# Supplementary Note: Point Mutations in a Minibinder Against a Bacterial HNH Domain-Containing Protein

The target is an HNH domain-containing protein from Bacteria, and the binder is a 65-residue minibinder.

Target sequence: MNLTQEQLKQIWFKAKNAGAENDRNGFRKDKYGAWIKWSDYGNRNSQYGWEVDHIIATANGGSDTMSNLCPLHWKNNASKSGSRFL

Starting binder sequence: SEEDEAEAKFYSQLMKIQEENLAAGGSLYTDEELDAIGDRGEKMSPAEKKAYAKQLKEELKRRLA

Folding the sequences together gives this model.
Amino acid sequence: MNLTQEQLKQIWFKAKNAGAENDRNGFRKDKYGAWIKWSDYGNRNSQYGWEVDHIIATANGGSDTMSNLCPLHWKNNASKSGSRFL
Amino acid sequence: SEEDEAEAKFYSQLMKIQEENLAAGGSLYTDEELDAIGDRGEKMSPAEKKAYAKQLKEELKRRLA
Repeated sequence: MNLTQEQLKQIWFKAKNAGAENDRNGFRKDKYGAWIKWSDYGNRNSQYGWEVDHIIATANGGSDTMSNLCPLHWKNNASKSGSRFL
Repeated sequence: SEEDEAEAKFYSQLMKIQEENLAAGGSLYTDEELDAIGDRGEKMSPAEKKAYAKQLKEELKRRLA
């Protein structure tokens, strides 16, 4: 899956707002409440690293359209169990 | 594709709304409003997203006036 910077920014804006000041500083929350930082995209060495995930998995027929993509903290993206990083 | 273009219109308009709200110090929309716009638009068909983007553009204009 190839994402442009504009597409990546559009996905980022799906993350939950945590106020204008945090947004200005490049912080939002994933859908599970974990803090993510815009500049830390793809960085699994950051406590704020985040990745793009499919809402409906590709294996279950999920598409690569923007409506099926969401931002997740890398620990939440890596987990297949019910455990969530918060 | 036509679907891709409709997706792009909606998400580009959502991005613009959030950028304008940030420039205004968060005074144009609440966090809850922004989340609701995103959640609602995500569930829409491509044709609905395109129409919603137009509606959102007009509402942003009103809030900036």

No binder described here was made or tested in a laboratory; the structures and the effects on binding are all computed predictions.

## Trial 1: D35->N

It was D35->N, in the binder's second helix, whose consequences for binding were examined first: predicted binding improved. The starting design had been modelled without a settled pose, so the contacts of D35 could not be read with any confidence. With the mutation, the pose became readable. N35 lay against K16 and N17 of the target, and its side chain formed hydrogen bonds both to the backbone of N17 and to the N17 side chain. A plausible reason is that an amide, which can both donate and accept hydrogen bonds, pairs well with another amide and with exposed backbone. The mutation was carried forward, and N35 became part of the running best.

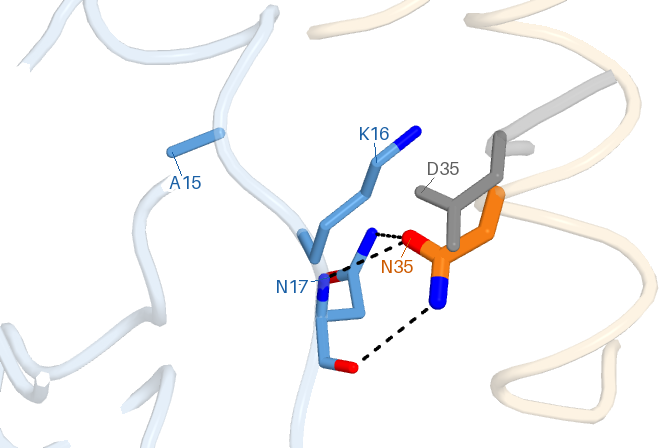
Close-up of D35->N, with the old side chain in gray, the new one in orange and target residues A15, K16 and N17 in blue. Throughout, dashed lines are the polar contacts of just the one model drawn; a bond that most other predictions lack is treated as absent in the text.

## Trial 2: N35->S

The N35->S variant, set against the running best, was predicted to be a weaker binder of the target. The asparagine it replaced had rested on the target's K16 and N17 and held N17 through hydrogen bonds to both backbone and side chain. The serine variant had no reliable modelled pose, so no replacement contacts can be named. Serine is polar and can form hydrogen bonds, but it is shorter than asparagine and lacks the amide; the likely inference is that it cannot reproduce the paired contact with N17. The running best kept N35.

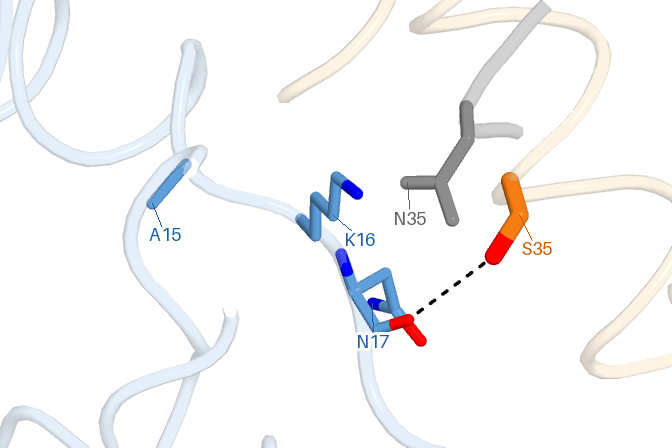
Close-up of N35->S, with target residues A15, K16 and N17.

## Trial 3: E7->F

Looking at E7->F, the predicted binding verdict was strongly unfavorable. E7 sits in the binder's first helix, where it formed a salt bridge with the target's K14, lay against M66 and S67, and accounted for a side-chain hydrogen bond to the backbone of S67. Phenylalanine left the complex without a dependable pose. It is large and hydrophobic, which might have seemed suited to M66, but it has neither charge nor hydrogen-bonding groups. The loss of both functions is the probable reason for the large predicted drop. The mutation was discarded.

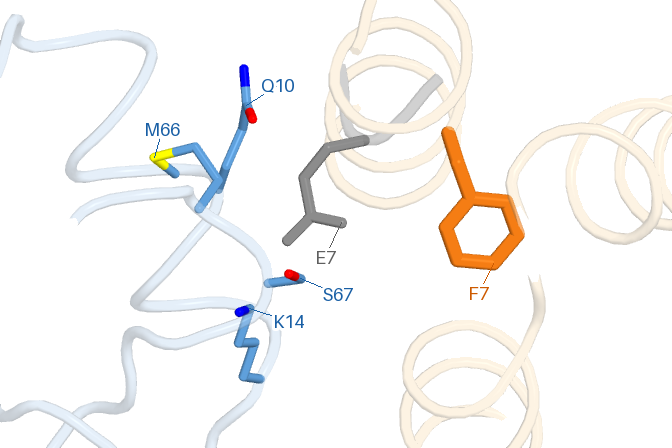
Close-up of E7->F, the variant laid onto the earlier design's pose, with target residues Q10, K14, M66 and S67.

## Trial 4: L22->E

L22->E was likely a setback, according to the predictions. L22, near the end of the first helix, had rested against the target's R24. On charge alone, a glutamate facing an arginine looks like a reasonable exchange, since a salt bridge could form. No such bridge can be claimed, however, because the variant's pose was not modelled with confidence. One inference is that the hydrophobic surface of leucine was worth more here than an added negative charge. The running best retained L22.

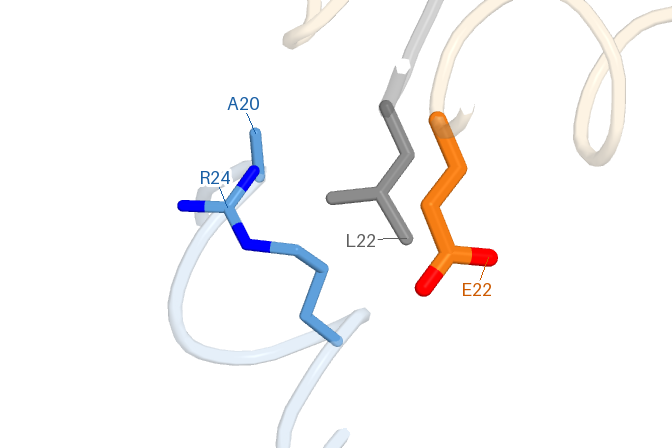
Close-up of L22->E, with target residues A20 and R24.

## Trial 5: L34->P

It was L34->P whose consequences for binding were examined next: predicted binding worsened by a large margin. L34 belongs to the second helix, next to N35, and its side chain lay against the target's N17. The proline variant yielded no trustworthy pose. Proline lacks the backbone hydrogen that helices use for their internal hydrogen bonds, and it tends to disrupt them. The probable damage is therefore to the helix itself as well as to the single contact with N17. The mutation was not carried forward.

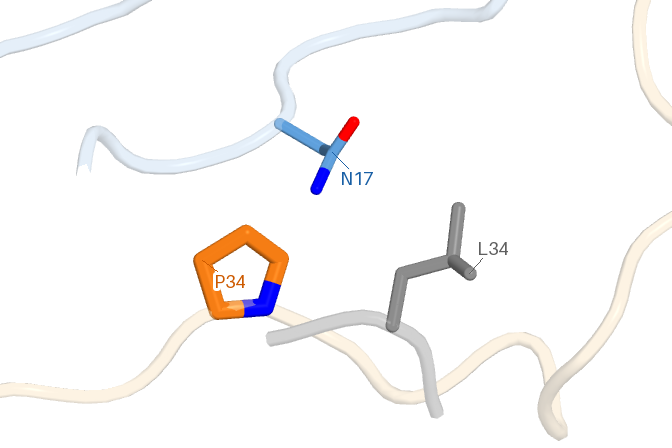
Close-up of L34->P, the variant laid onto the earlier design's pose, with target residue N17.

## Trial 6: N35->L

The N35->L variant, set against the running best, was predicted to be a weaker binder of the target. This mutation returned to the position that touched K16 and N17 and carried the two hydrogen bonds to N17. Leucine is similar in size to asparagine but wholly nonpolar, so it can form no side-chain hydrogen bond. That difference offers a simple explanation: similar bulk does not compensate for the missing polar groups. The leucine variant had no confident placement, so its actual surroundings remain unknown. N35 stayed in the running best.

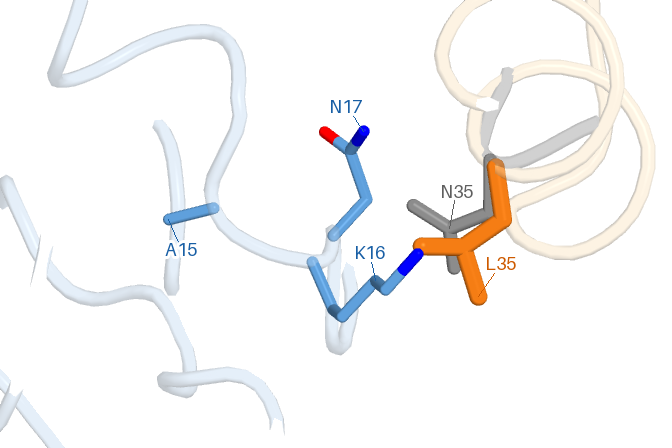
Close-up of N35->L, the variant laid onto the earlier design's pose, with target residues A15, K16 and N17.

## Trial 7: N35->R

Looking at N35->R, the predicted binding verdict was strongly unfavorable. Arginine can form hydrogen bonds, and so in principle could have engaged N17 as asparagine did. It is also much longer and carries a positive charge, which would be placed close to the target's K16, another positive residue. Repulsion and excess size are the likely causes of the large predicted loss. The model gave no settled pose for the variant, so neither can be confirmed from contacts. The mutation was set aside.

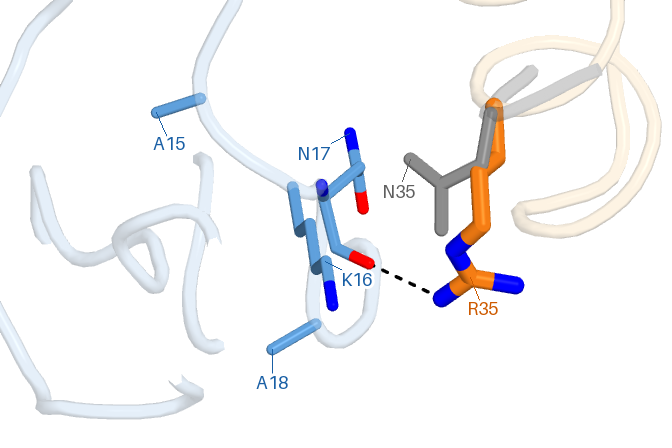
Close-up of N35->R, with target residues A15, K16, N17 and A18.

## Trial 8: N35->H

N35->H was likely a severe setback in the predictions. Histidine is polar and able to form hydrogen bonds, yet it replaces the compact amide of asparagine with a bulkier aromatic ring. The old residue's contacts with K16 and its hydrogen bonds to N17 could not be traced in the variant, which lacked a reliable pose. The inference is that hydrogen-bonding ability alone is not enough at this position and that the size and shape of the group also matter. The running best was unchanged.

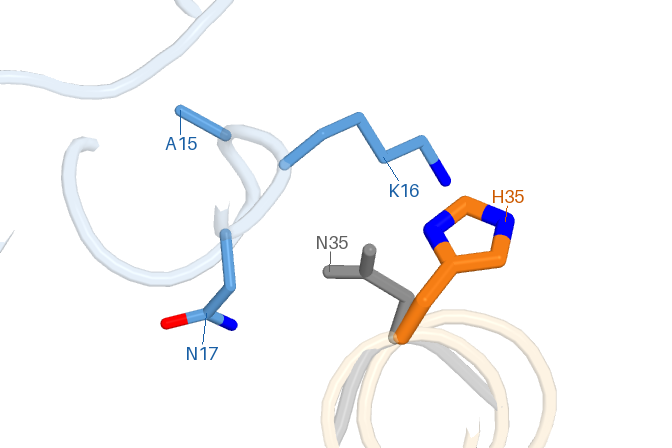
Close-up of N35->H, the variant laid onto the earlier design's pose, with target residues A15, K16 and N17.

## Trial 9: L34->H

It was L34->H whose consequences for binding were examined next: predicted binding worsened by a large margin. L34 had offered the target's N17 a nonpolar side chain, with no hydrogen bond involved. Histidine substituted a polar ring, and the complex no longer had a confident pose. Unlike proline at the same position, histidine is compatible with a helix, so helix disruption is a less obvious explanation here. The loss of a flexible, hydrophobic side chain is the more plausible one. L34 was kept.

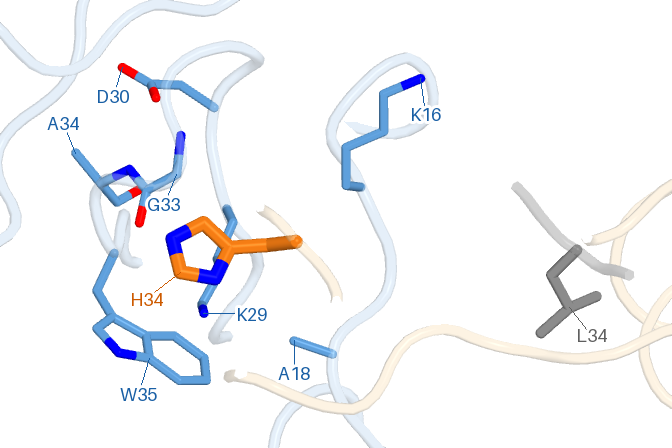
Close-up of L34->H, the variant laid onto the earlier design's pose, with target residues K16, A18, K29, D30, G33, A34 and W35.

## Trial 10: L34->M

The L34->M variant, set against the running best, was predicted to be an equivalent binder of the target. Methionine kept the one contact that leucine had made, resting against the target's N17, and the pose remained readable. The two residues are both flexible, nonpolar and of similar size, which probably explains why the exchange made so little difference. As there was no predicted gain, the mutation was not adopted and the running best continued with L34.

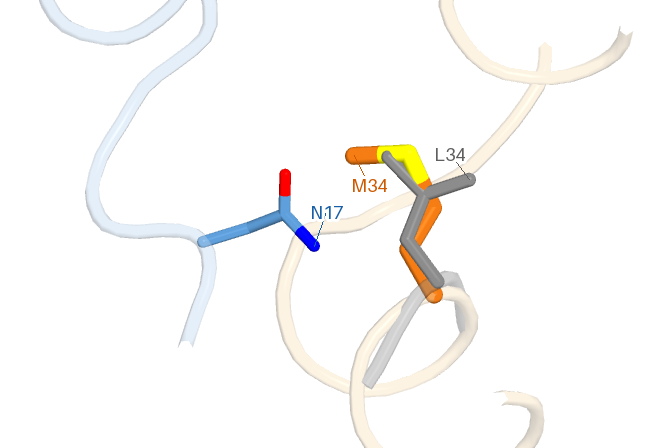
Close-up of L34->M, with target residue N17.

## Trial 11: Y11->F

Looking at Y11->F, the predicted binding verdict was neutral. Y11 lies in the first helix, one turn on from E7, and had touched the target's Q10, F13 and K14. The mutation removes only the hydroxyl group and keeps the aromatic ring. In the model, F11 still rested against K14, though the contacts with Q10 and F13 were no longer seen. No hydrogen bond from Y11 had been present to lose, and the retained ring may account for the even result. The running best kept Y11.

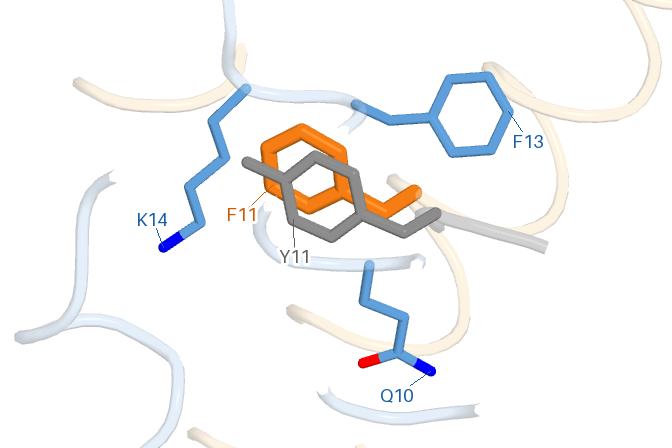
Close-up of Y11->F, with target residues Q10, F13 and K14.

## Trial 12: L22->Y

L22->Y was likely a setback, according to the predictions. The leucine had rested on the target's R24, and tyrosine might have been expected to cover the same arginine with a larger, flat ring. Instead, the variant had no dependable pose. Tyrosine is bulkier and more rigid than leucine, so poor accommodation is a reasonable inference, although no modelled contact demonstrates it. The running best went forward with L22 in place.

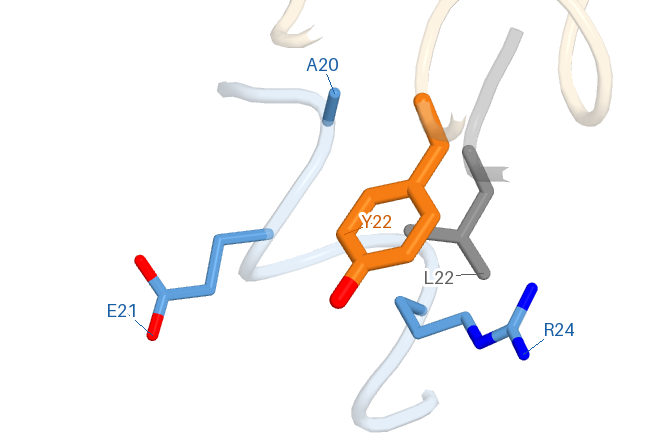
Close-up of L22->Y, with target residues A20, E21 and R24.

## Trial 13: E7->W

It was E7->W whose consequences for binding were examined next: predicted binding worsened. As before, the residue at stake was the glutamate that paired with the target's K14, hydrogen-bonded to the backbone of S67 and lay against M66 and S67. Tryptophan is larger still than phenylalanine and does have a ring nitrogen that can donate a hydrogen bond, but it carries no negative charge to offer K14. That missing charge is the likely problem. The variant's pose was not confident, and E7 was retained.

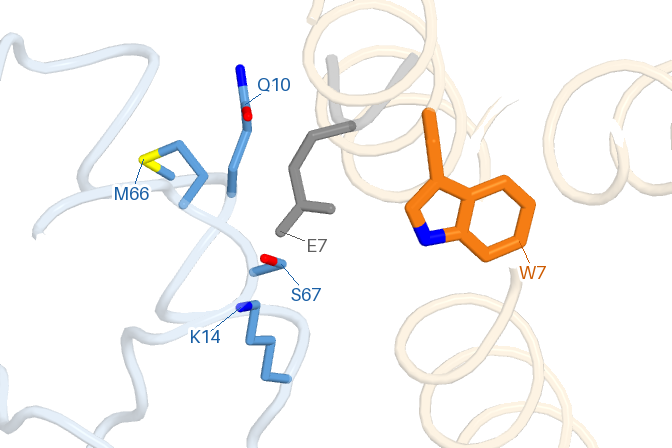
Close-up of E7->W, the variant laid onto the earlier design's pose, with target residues Q10, K14, M66 and S67.

## Trial 14: M15->E

The M15->E variant, set against the running best, was predicted to be a stronger binder of the target. M15, in the middle of the first helix, had rested against the target's F13, and E15 did the same. Elsewhere, the hydrogen bond between the binder's Q18 and the target's N17 disappeared. These contacts do not explain the gain: one is unchanged and the other is a loss. The mutation was carried forward, so the running best now held both N35 and E15.

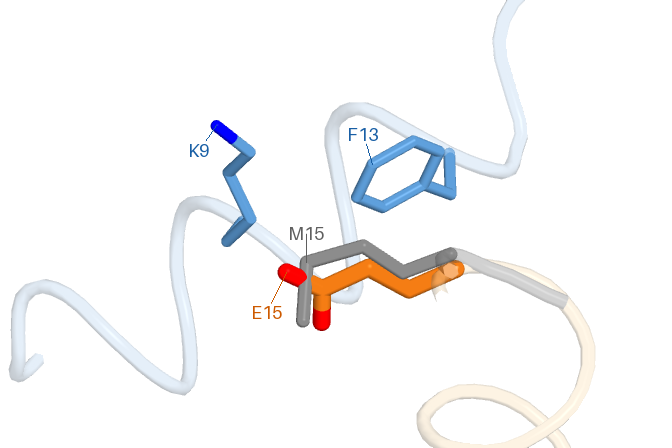
Close-up of M15->E, with target residues K9 and F13.

## Trial 15: G38->Q

Looking at G38->Q, the predicted binding verdict was strongly unfavorable. G38 is in the second helix and had made no steady contact with the target, so no interaction was there to be lost. Glutamine adds a long polar side chain where there had been none, and the resulting complex had no reliable pose. Crowding is a possible cause, but the contacts themselves do not settle the matter. The running best retained G38.

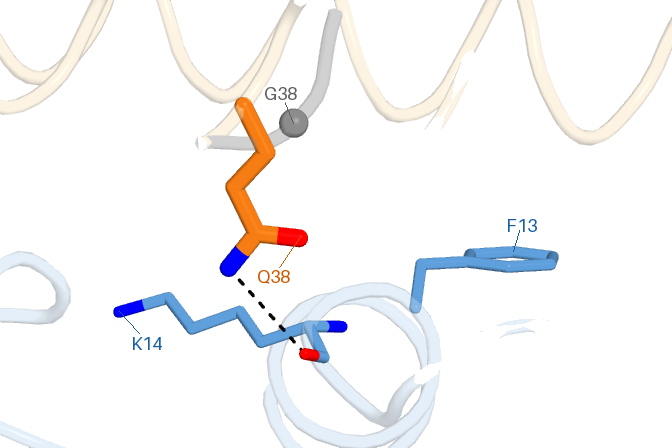
Close-up of G38->Q, with target residues F13 and K14.

## Trial 16: D4->H

D4->H was likely a large improvement, according to the predictions. D4, near the start of the first helix, had made only marginal contact with the target's T65 and M66. H4 rested properly against T65. Nearby contacts also shifted: Y11 now touched M66 and S67, while E7 gained a hydrogen bond to S67 but lost its salt bridge with K14 and its packing against M66 and S67. The larger ring of histidine may cover T65 better than the short, charged aspartate. The mutation was carried forward.

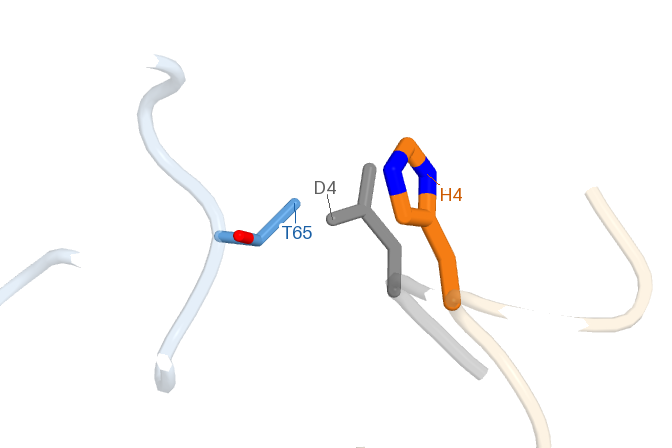
Close-up of D4->H, the old binder laid onto the new pose, with target residue T65.

## The final design

The overall best design was the one from this last trial, combining D35->N, M15->E and D4->H. It was predicted to be far better than the starting design, and its modelled interface was confident.

Final binder sequence: SEEHEAEAKFYSQLEKIQEENLAAGGSLYTDEELNAIGDRGEKMSPAEKKAYAKQLKEELKRRLA

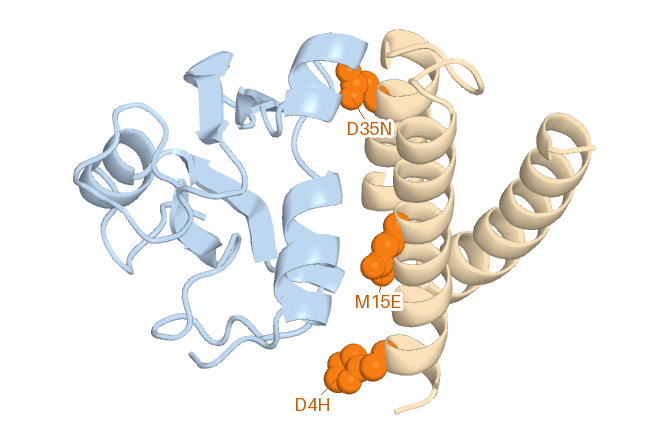
The whole final complex, with the target in pale blue, the binder in pale orange and the side chains that differ from the start as orange spheres.

## What this target wants from a binder

The predictions favor a two-helix interface. The first helix covers the target's F13, R24, T65, M66 and S67, and the second lies along the loop from K16 to G19.

Position 35 gave the clearest lesson. It favors asparagine, which touches K16 and hydrogen-bonds to N17. Aspartate, serine, leucine, arginine and histidine all ranked lower, so neither polarity nor size alone appears sufficient. Next to it, position 34 favors a flexible nonpolar side chain: leucine and methionine were equivalent, while proline and histidine were much worse.

On the first helix, position 22 favors leucine over glutamate or tyrosine beside R24. Position 7 favors glutamate over the large aromatics phenylalanine and tryptophan, although its partners shifted in the final model, where it hydrogen-bonds to S67 and no longer pairs with K14. Position 11 needs an aromatic ring, as far as the one substitution tried can show, and tolerates loss of the hydroxyl. Histidine at position 4 and glutamate at position 15 were each favored over the residue they replaced, but no alternatives were tried, and the reason for the gain at 15 remains open. In the final model E15 hydrogen-bonds to Q10 while sitting near the like-charged E6.

The target's lysines appear to welcome acidic partners: in the final model E19 pairs with K9, E42 with K14 and D39 with K16. D31 also hydrogen-bonds to the backbone of G19, and Q18 to N17 and R28. None of these five binder positions was varied, so their importance is inferred from contacts alone.

The predictions advise against a positive charge beside K16, proline within the second helix, large aromatics in place of E7, and a long side chain at G38.